The target is an acyl carrier protein from Nonomuraea, with the sequence: MRDADPADVDRHVTDIWNTVLAVGPGEADATFGELGGTALAALRMAAQIEDRLGVAIAPVTLLHDGTLGALLGRVRAEHAGRCGP

The starting binder is a nanobody, numbered sequentially along its chain: QVQLAESGGGLVQAGGSLRLSCAASGRTSSIYRMGWFRQAPGKERDFVAGINLDDGRTYYADSVKGRFTITRDNYKNTLYLQMDSLKPEDTAVYYCKGAIDNADIGGAIAVWGQGTLVTVSS

Structure prediction before any mutation:
């Protein structure tokens, strides 16, 4: 199984965040809650992350802490950890 | 079918104040978040301030914290940006944005106003 490189991870996650939440340029540092994220939006984001990157993120984690930076850190960690022979 | 119209831009001296308005019309009940963005000459559009209309939380770009205040008047469907302690680097076209929930796609879309010019002379 081939993992996406770190730049692709960040690019995909950022694109998903900005698209699902209708984030404008420079607004991305606001929290999921400030951006009006719902449970449905969290489900959509988690599904798109898994589809593009093969990384499973529980949607509830988006509801709890919710900056793009925190999401990037979480996805990077899960992406690195899921790699196996 | 939401329309946003900005007003209140103009020329102001450094250190001065200005208040921008954004009037929303159409299906305004579908707007759940609003904000202000600006585009300086030769630069990309960038975030200034936002407000979540469900709970009233506000959030700001670091460059304007403590100087700018976003507020809204729910009864008039109007968003305001109070800009104090203005600097020449605040010169830009200011745009109002609304985020609209689109149930058909389970996500949001953005609506933008036409922009209003703010010029801060030194």
């Amino acid at each position: 199984m081939r993992d996406a490189d770190p730049a692709d991870v960040d690019r995909h996650v950022t694109d998903i965040w900005n698209t699902v939440l209708a984030v404008g340029p420079g607004e991305a540092d606001a929290t999921f809650g400030e951006l009006g994220g719902t449970a449905l939006a969290a489900l959509r984001m988690a599904a798109q992350i898994e589809d593009r990157l093969g990384v499973a993120i529980a949607p509830v984690t988006l509801l709890h802490d919710g900056t793009l930076g925190a999401l990037l850190g979480r996805v990077r960690a899960e992406h690195a950890g899921r790699c196996g022979p | 079918q939401v329309q946003l119209a900005e007003s209140g831009g103009g020329l102001v001296q450094a250190g001065g104040s200005l208040r921008l308005s954004c009037a929303a019309s159409g299906r305004t009940s579908s707007i759940y978040r609003m904000g202000w963005f600006r585009q300086a000459p030769g630069k990309e559009r960038d975030f200034v301030a936002g407000i979540n209309l469900d709970d009233g939380r506000t959030y700001y770009a670091d460059s304007v914290k403590g100087r700018f205040t976003i507020t809204r008047d729910n009864y008039k469907n109007t968003l305001y940006l109070q800009m104090d302690s203005l600097k020449p680097e605040d010169t830009a076209v200011y745009y109002c944005k609304g985020a609209i929930d689109n149930a058909d796609i389970g996500g949001a879309i953005a609506v933008w106003g036409q922009g209003t010019l703010v010029t801060v002379s030194s």

All structures and binding outcomes here are computed predictions, not experimental measurements.

The first mutant changes the binder's Arg57 to Glu and Ile105 to Leu, and predicted affinity decreases. Arg57, in CDR2, originally hydrogen-bonds to the backbone of target Gly33 and rests against Glu34, while Ile105, in CDR3, has no stable partner. The mutant cannot be placed reliably, perhaps because its new carboxylate repels target Glu34. The starting nanobody remains the working design.

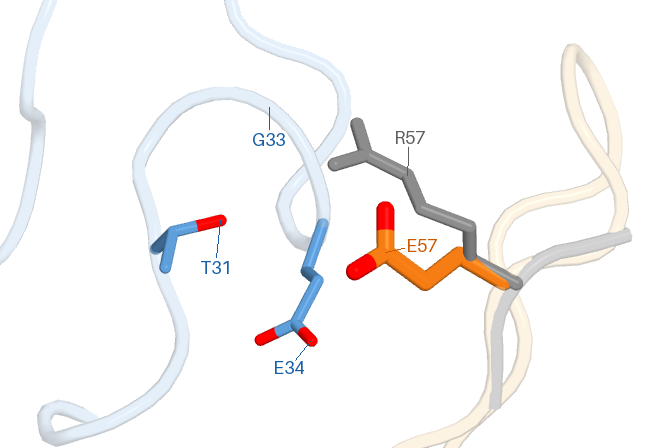
Arg57 to Glu is overlaid on the earlier pose, with the old side chain gray, the new one orange, and target Thr31, Gly33 and Glu34 blue. These views use one predicted model apiece and draw its polar contacts as dashes; only those that persist from model to model count as bonds in the text.

With Tyr32 to Ser and Asn52 to Glu, predicted affinity falls sharply. The CDR1 tyrosine lies against target Gly36, and the CDR2 asparagine hydrogen-bonds to the backbone of target Gly33 and Glu34. No dependable binding mode survives their replacement. Either the missing ring or an acid beside target Glu34 could be responsible.

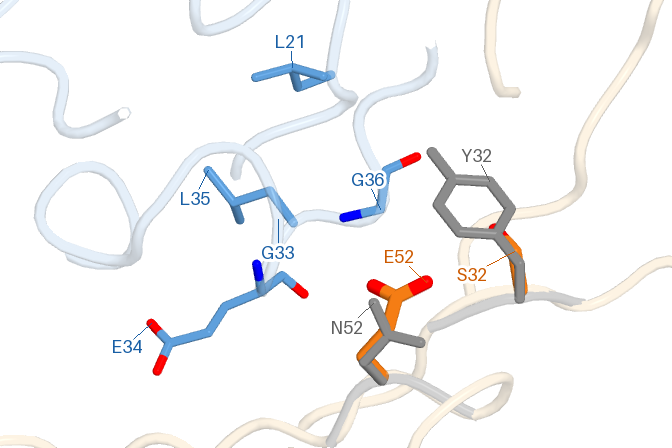
Tyr32 to Ser and Asn52 to Glu are overlaid near target Gly33, Glu34 and Gly36.

A mutant combining Asn52 to Phe and Gly106 to Asp scores below the working design. Phenylalanine cannot make the asparagine's side-chain hydrogen bonds, and aspartate adds bulk and charge where CDR3 grazes target Arg44. The resulting pose is uncertain, and the two effects cannot be separated here.

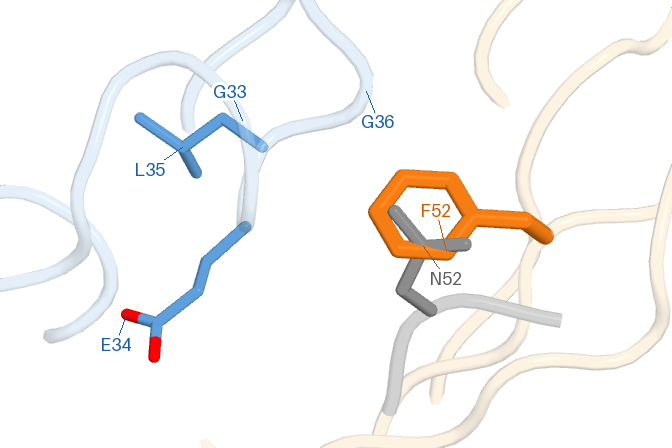
Asn52 to Phe appears beside target Gly33, Glu34, Leu35 and Gly36.

Changing Asp54 to Ser and Ala108 to Met is predicted to boost binding. Position 54, in CDR2, has no lasting contact either way. In CDR3, Ala108 rests on target Ala22, whereas Met108 lies against target Val20 and Leu21 and forms a main-chain hydrogen bond with Val20. A longer nonpolar side chain plausibly suits these aliphatic residues, although removing an acid may also help. Both substitutions enter the working design.

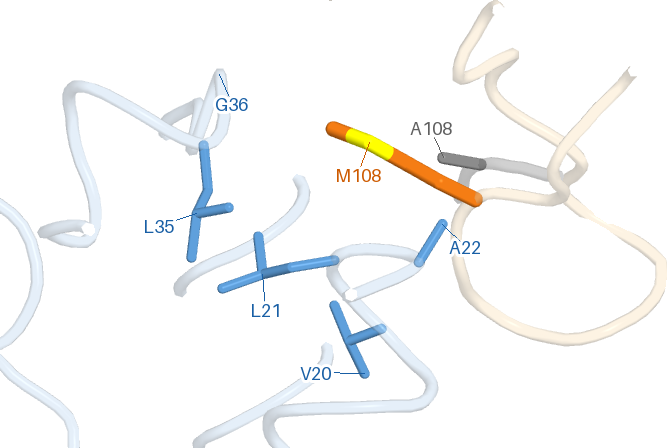
Ala108 to Met is shown with target Val20, Leu21 and Ala22.

The mutant carrying Arg33 to Ile and Asp101 to Ile is expected to be a much weaker binder. Arg33, in CDR1, hydrogen-bonds to the backbone of target Leu21, Ala22 and Leu35 and forms a salt bridge with Glu27. Asp101, in CDR3, pairs with target Arg44. Isoleucine can supply none of these polar interactions, which probably explains why no reliable pose emerges.

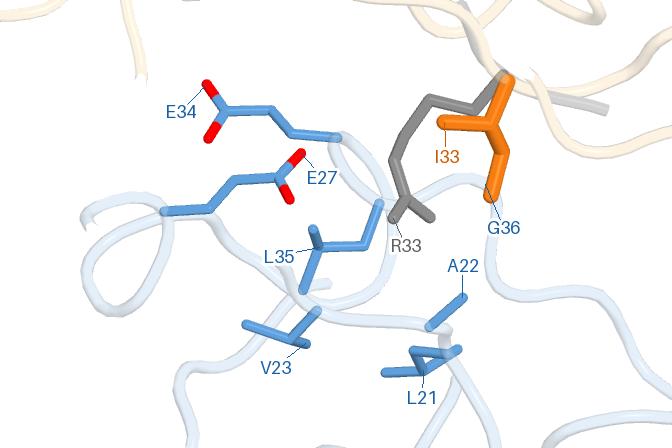
Arg33 to Ile is overlaid among target Leu21, Ala22, Glu27 and Leu35.

Predicted affinity decreases steeply with Asn52 to Asp and Gly107 to Ala. Beforehand, Asn52 bonds to the backbone of target Gly33, and Gly107 skims target Thr19, Val20 and Arg44. Afterwards the complex is poorly defined. Aspartate exchanges a hydrogen-bond donor for a negative charge near target Glu34, while alanine may restrict CDR3, so either could contribute.

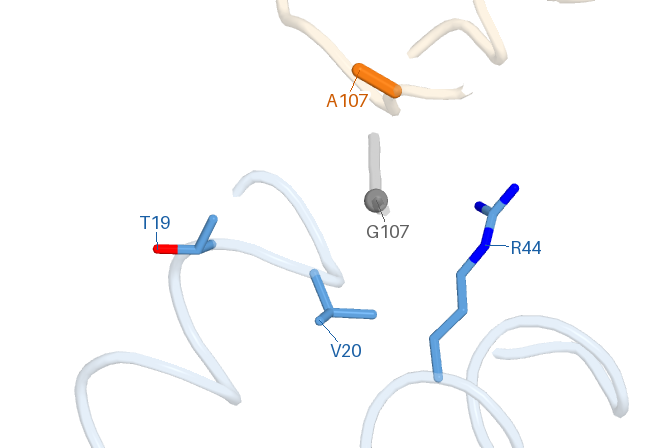
Gly107 to Ala is overlaid beside target Thr19, Val20 and Arg44.

Together, Arg33 to Tyr and Thr58 to Ile are predicted to diminish binding. Tyr33 bonds to the backbone of target Glu34 and lies along Leu35 and Gly36, but the arginine's hydrogen bonds and its bridge to target Glu27 are gone. The binder shifts, and its framework residues Phe37 and Phe47 lose contacts with target Pro25. Position 58 is marginal before and after, making the loss of arginine the likelier cause.

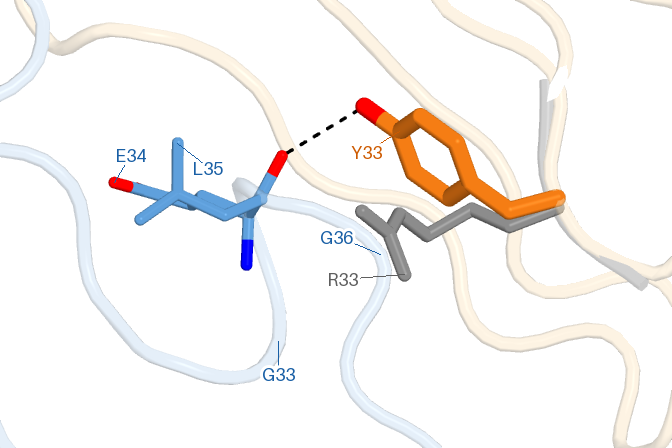
Arg33 to Tyr is shown near target Glu34, Leu35 and Gly36, with the old binder laid onto the new pose.

Ala103 to Glu leaves predicted affinity essentially unchanged. This CDR3 alanine only brushes target Arg44, and the glutamate finds no steady partner. An opposite charge nearby does not guarantee a salt bridge, and the substitution is not kept.

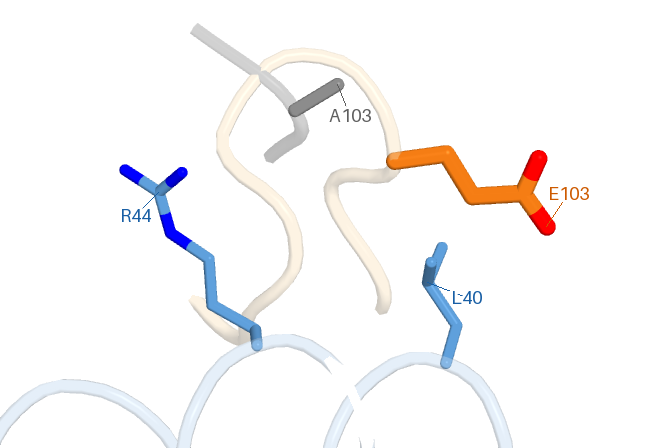
Ala103 to Glu appears with target Leu40 and Arg44.

A mutant with Asn102 to Asp and Ala103 to Val scores about level with the working design. Both positions stay at the fringe of target Arg44, where added charge and bulk seem to matter little. Neither substitution is carried forward.

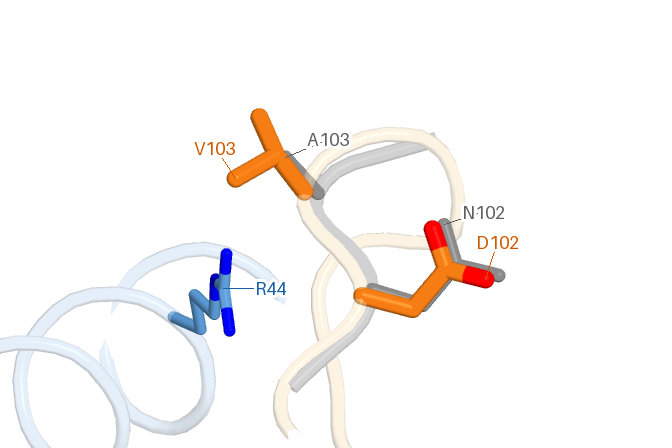
Asn102 to Asp and Ala103 to Val are drawn with target Arg44.

When Asn52 to Phe is made alone, predicted affinity rises. The hydrogen bond to target Gly33 gives way to packing against Glu34. The binder's Tyr32 also gains a hydrogen bond to the Glu34 backbone and contacts with target Leu35 and Gly36. This fit apparently outweighs losses elsewhere, including a salt bridge from binder Arg57 to target Asp65. Phe52 joins the working design, and its earlier setback may reflect the accompanying Asp106 or the different background.

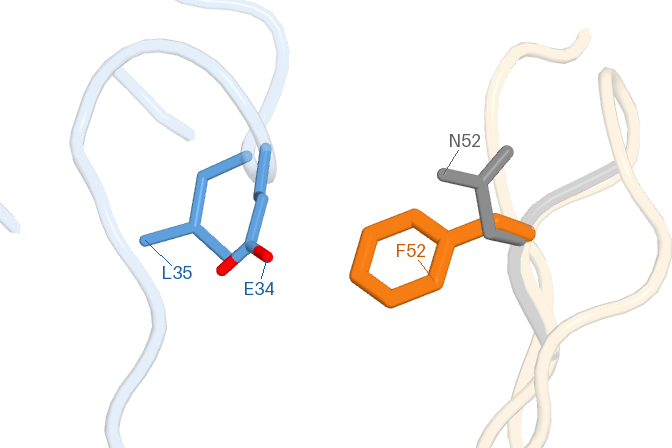
Asn52 to Phe is shown by target Glu34 and Leu35, with the old binder laid onto the new pose.

Ile105 to Val with Gly106 to Asp is predicted to diminish binding greatly. Ile105 packs against target Arg44, which the shorter valine scarcely reaches. Asp106 keeps the backbone hydrogen bond to Arg44 and adds packing on it and on target Leu40, while binder Lys97 stops packing on target Ala22. These contacts hardly explain so large a drop. Glycine's flexibility may matter, since both mutants containing Asp106 lose ground.

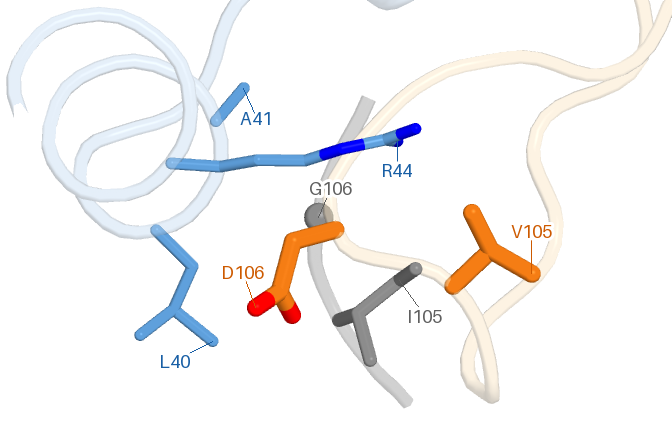
Ile105 to Val and Gly106 to Asp appear with target Leu40, Ala41 and Arg44.

Lys97 to Ala gives what is expected to be a weaker binder. At the base of CDR3, the lysine touches target Ala22, bonds to its backbone and pairs with target Glu27. Alanine does none of this. The single substitution suggests that a long, positive side chain is useful here, alongside the binder's Arg33.

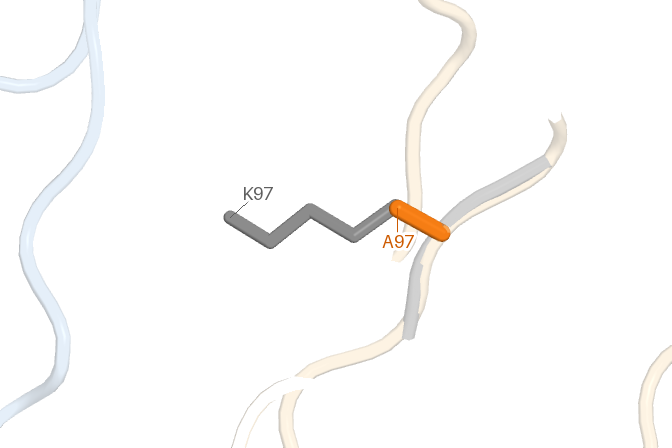
Lys97 to Ala is shown in the new pose, with no target residue close enough to draw.

For Ala99 to Val and Asn102 to Asp, both in CDR3, predicted affinity falls. Valine makes only glancing contact with target Leu21 and Ala22, and Asp102 loses the asparagine's faint contact with target Arg44. Elsewhere, binder Tyr32 loses its hydrogen bond to target Glu34. The cost may be indirect, as the local contacts offer little explanation.

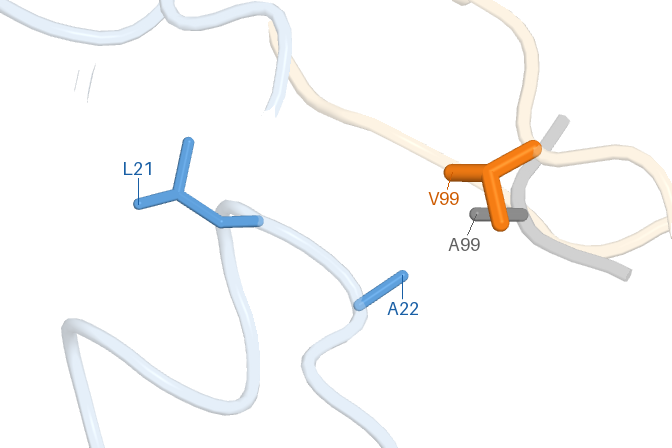
Ala99 to Val is drawn beside target Leu21 and Ala22.

The pairing of Asn102 to Asp and Met108 to Ala scores far below the working design. Methionine's packing on target Leu21, Ala22 and Gly36 disappears, along with its main-chain bond to Val20. The binder's Ile105 and Gly106 also lose their hold on target Arg44. Because Asp102 appears in an earlier neutral mutant, the likelier cause is the loss of methionine, which may anchor this stretch of CDR3.

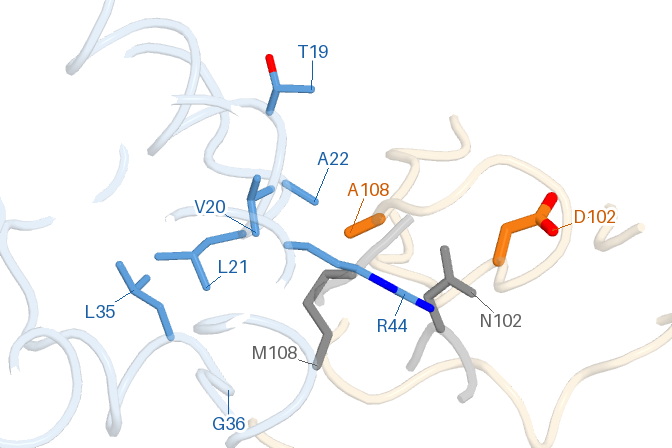
Met108 to Ala and Asn102 to Asp appear with target Val20, Leu21, Ala22, Gly36 and Arg44.

With Tyr32 to Arg and Ala99 to Leu, predicted affinity increases. Of the tyrosine's contacts, Arg32 retains only target Gly36, and Leu99, like alanine, merely brushes target Ala22. Binder Phe52 gains packing on target Glu27 and Ala30, while Phe47 trades its hydrogen bond with target Pro25 for packing. The contacts give no clear reason for the gain, though added positive charge may suit this acidic surface. Both substitutions are carried forward.

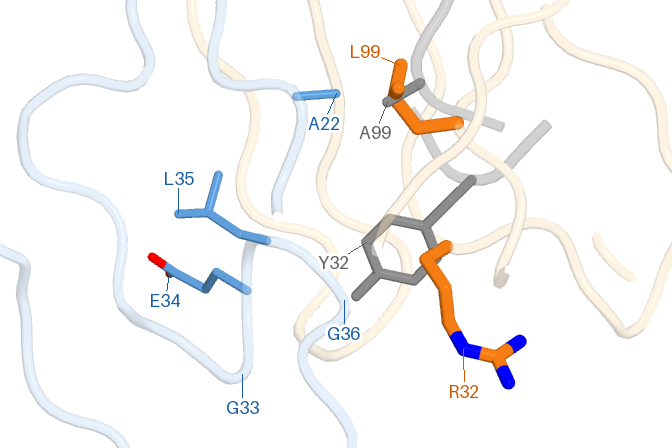
Tyr32 to Arg and Ala99 to Leu are shown with target Ala22, Glu34, Leu35 and Gly36.

A mutant bearing Phe52 to Asn and Gly107 to Ala is expected to be a far weaker binder. The ring's packing on target Glu27, Ala30 and Glu34 is replaced by a hydrogen bond to the Gly33 backbone. Ala107 loses the glycine's light contacts, and the binder shifts. Removing the favorable ring probably contributes, but both mutants containing Ala107 fare very poorly, so the glycine may matter too.

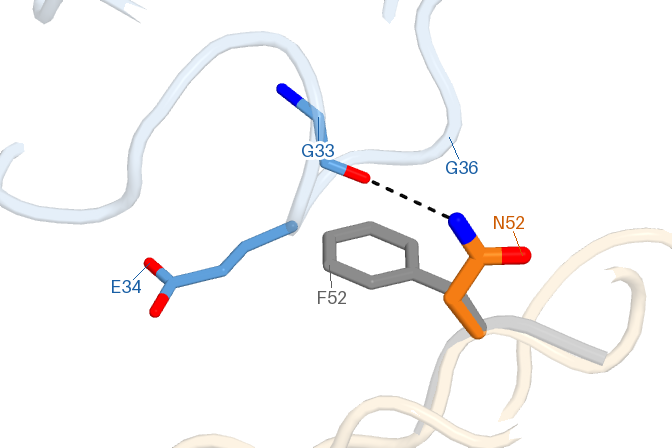
Phe52 to Asn is shown near target Gly33, Glu34 and Gly36, with the old binder laid onto the new pose.

Changing Asp101 to Glu and Gly106 to Pro is predicted to diminish binding. Where aspartate only grazes target Thr38, the longer glutamate hydrogen-bonds to it and pairs with target Arg44. Proline, however, loses the backbone hydrogen bond to Arg44. Binder Ile105 also stops packing on that arginine, and Met108 loses its bond to target Val20. A rigid proline may distort the loop enough to outweigh the new contacts.

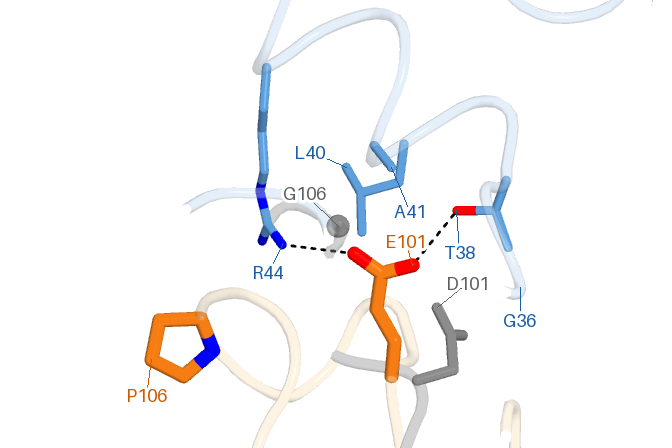
Asp101 to Glu and Gly106 to Pro appear with target Thr38, Leu40, Ala41 and Arg44.

The best design overall carries Tyr32 to Arg, Asn52 to Phe, Asp54 to Ser, Ala99 to Leu and Ala108 to Met. It scores far above the starting nanobody, and its interface is predicted with confidence.

Its sequence is: QVQLAESGGGLVQAGGSLRLSCAASGRTSSIRRMGWFRQAPGKERDFVAGIFLSDGRTYYADSVKGRFTITRDNYKNTLYLQMDSLKPEDTAVYYCKGLIDNADIGGMIAVWGQGTLVTVSS

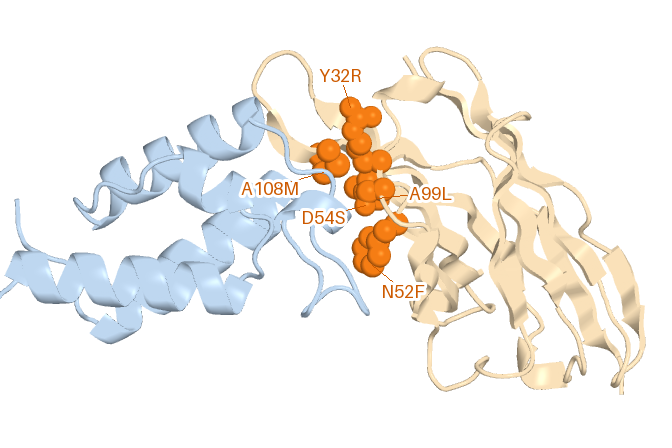
The whole complex shows the target in pale blue and the binder in pale orange, with the substituted side chains as orange spheres.

Against this target, the predictions favor long, positive side chains that can meet Glu27 and the exposed backbone around it. The binder's Arg33 fills that role, and lysine is preferred to alanine at 97, although it is not among the final design's main contacts. An aromatic ring at binder position 52 covers target Glu27, Ala30 and Glu34. Around it, binder Tyr59 hydrogen-bonds to target Glu27, Arg57 pairs with target Glu34, and Phe47 rests on target Pro25. Binder Arg32 and Leu99 are supported only as a pair, and Ser54 only alongside Met108.

In CDR3, the predictions favor a long nonpolar side chain at 108 against target Leu21, and isoleucine at 105 against target Arg44. They also favor glycines at 106 and 107, though all these preferences rest on double mutants. They count against acids at binder positions 52 and 57, uncharged replacements for Arg33 or Lys97, and substitutions that shorten the side chains or stiffen the backbone from 105 to 108.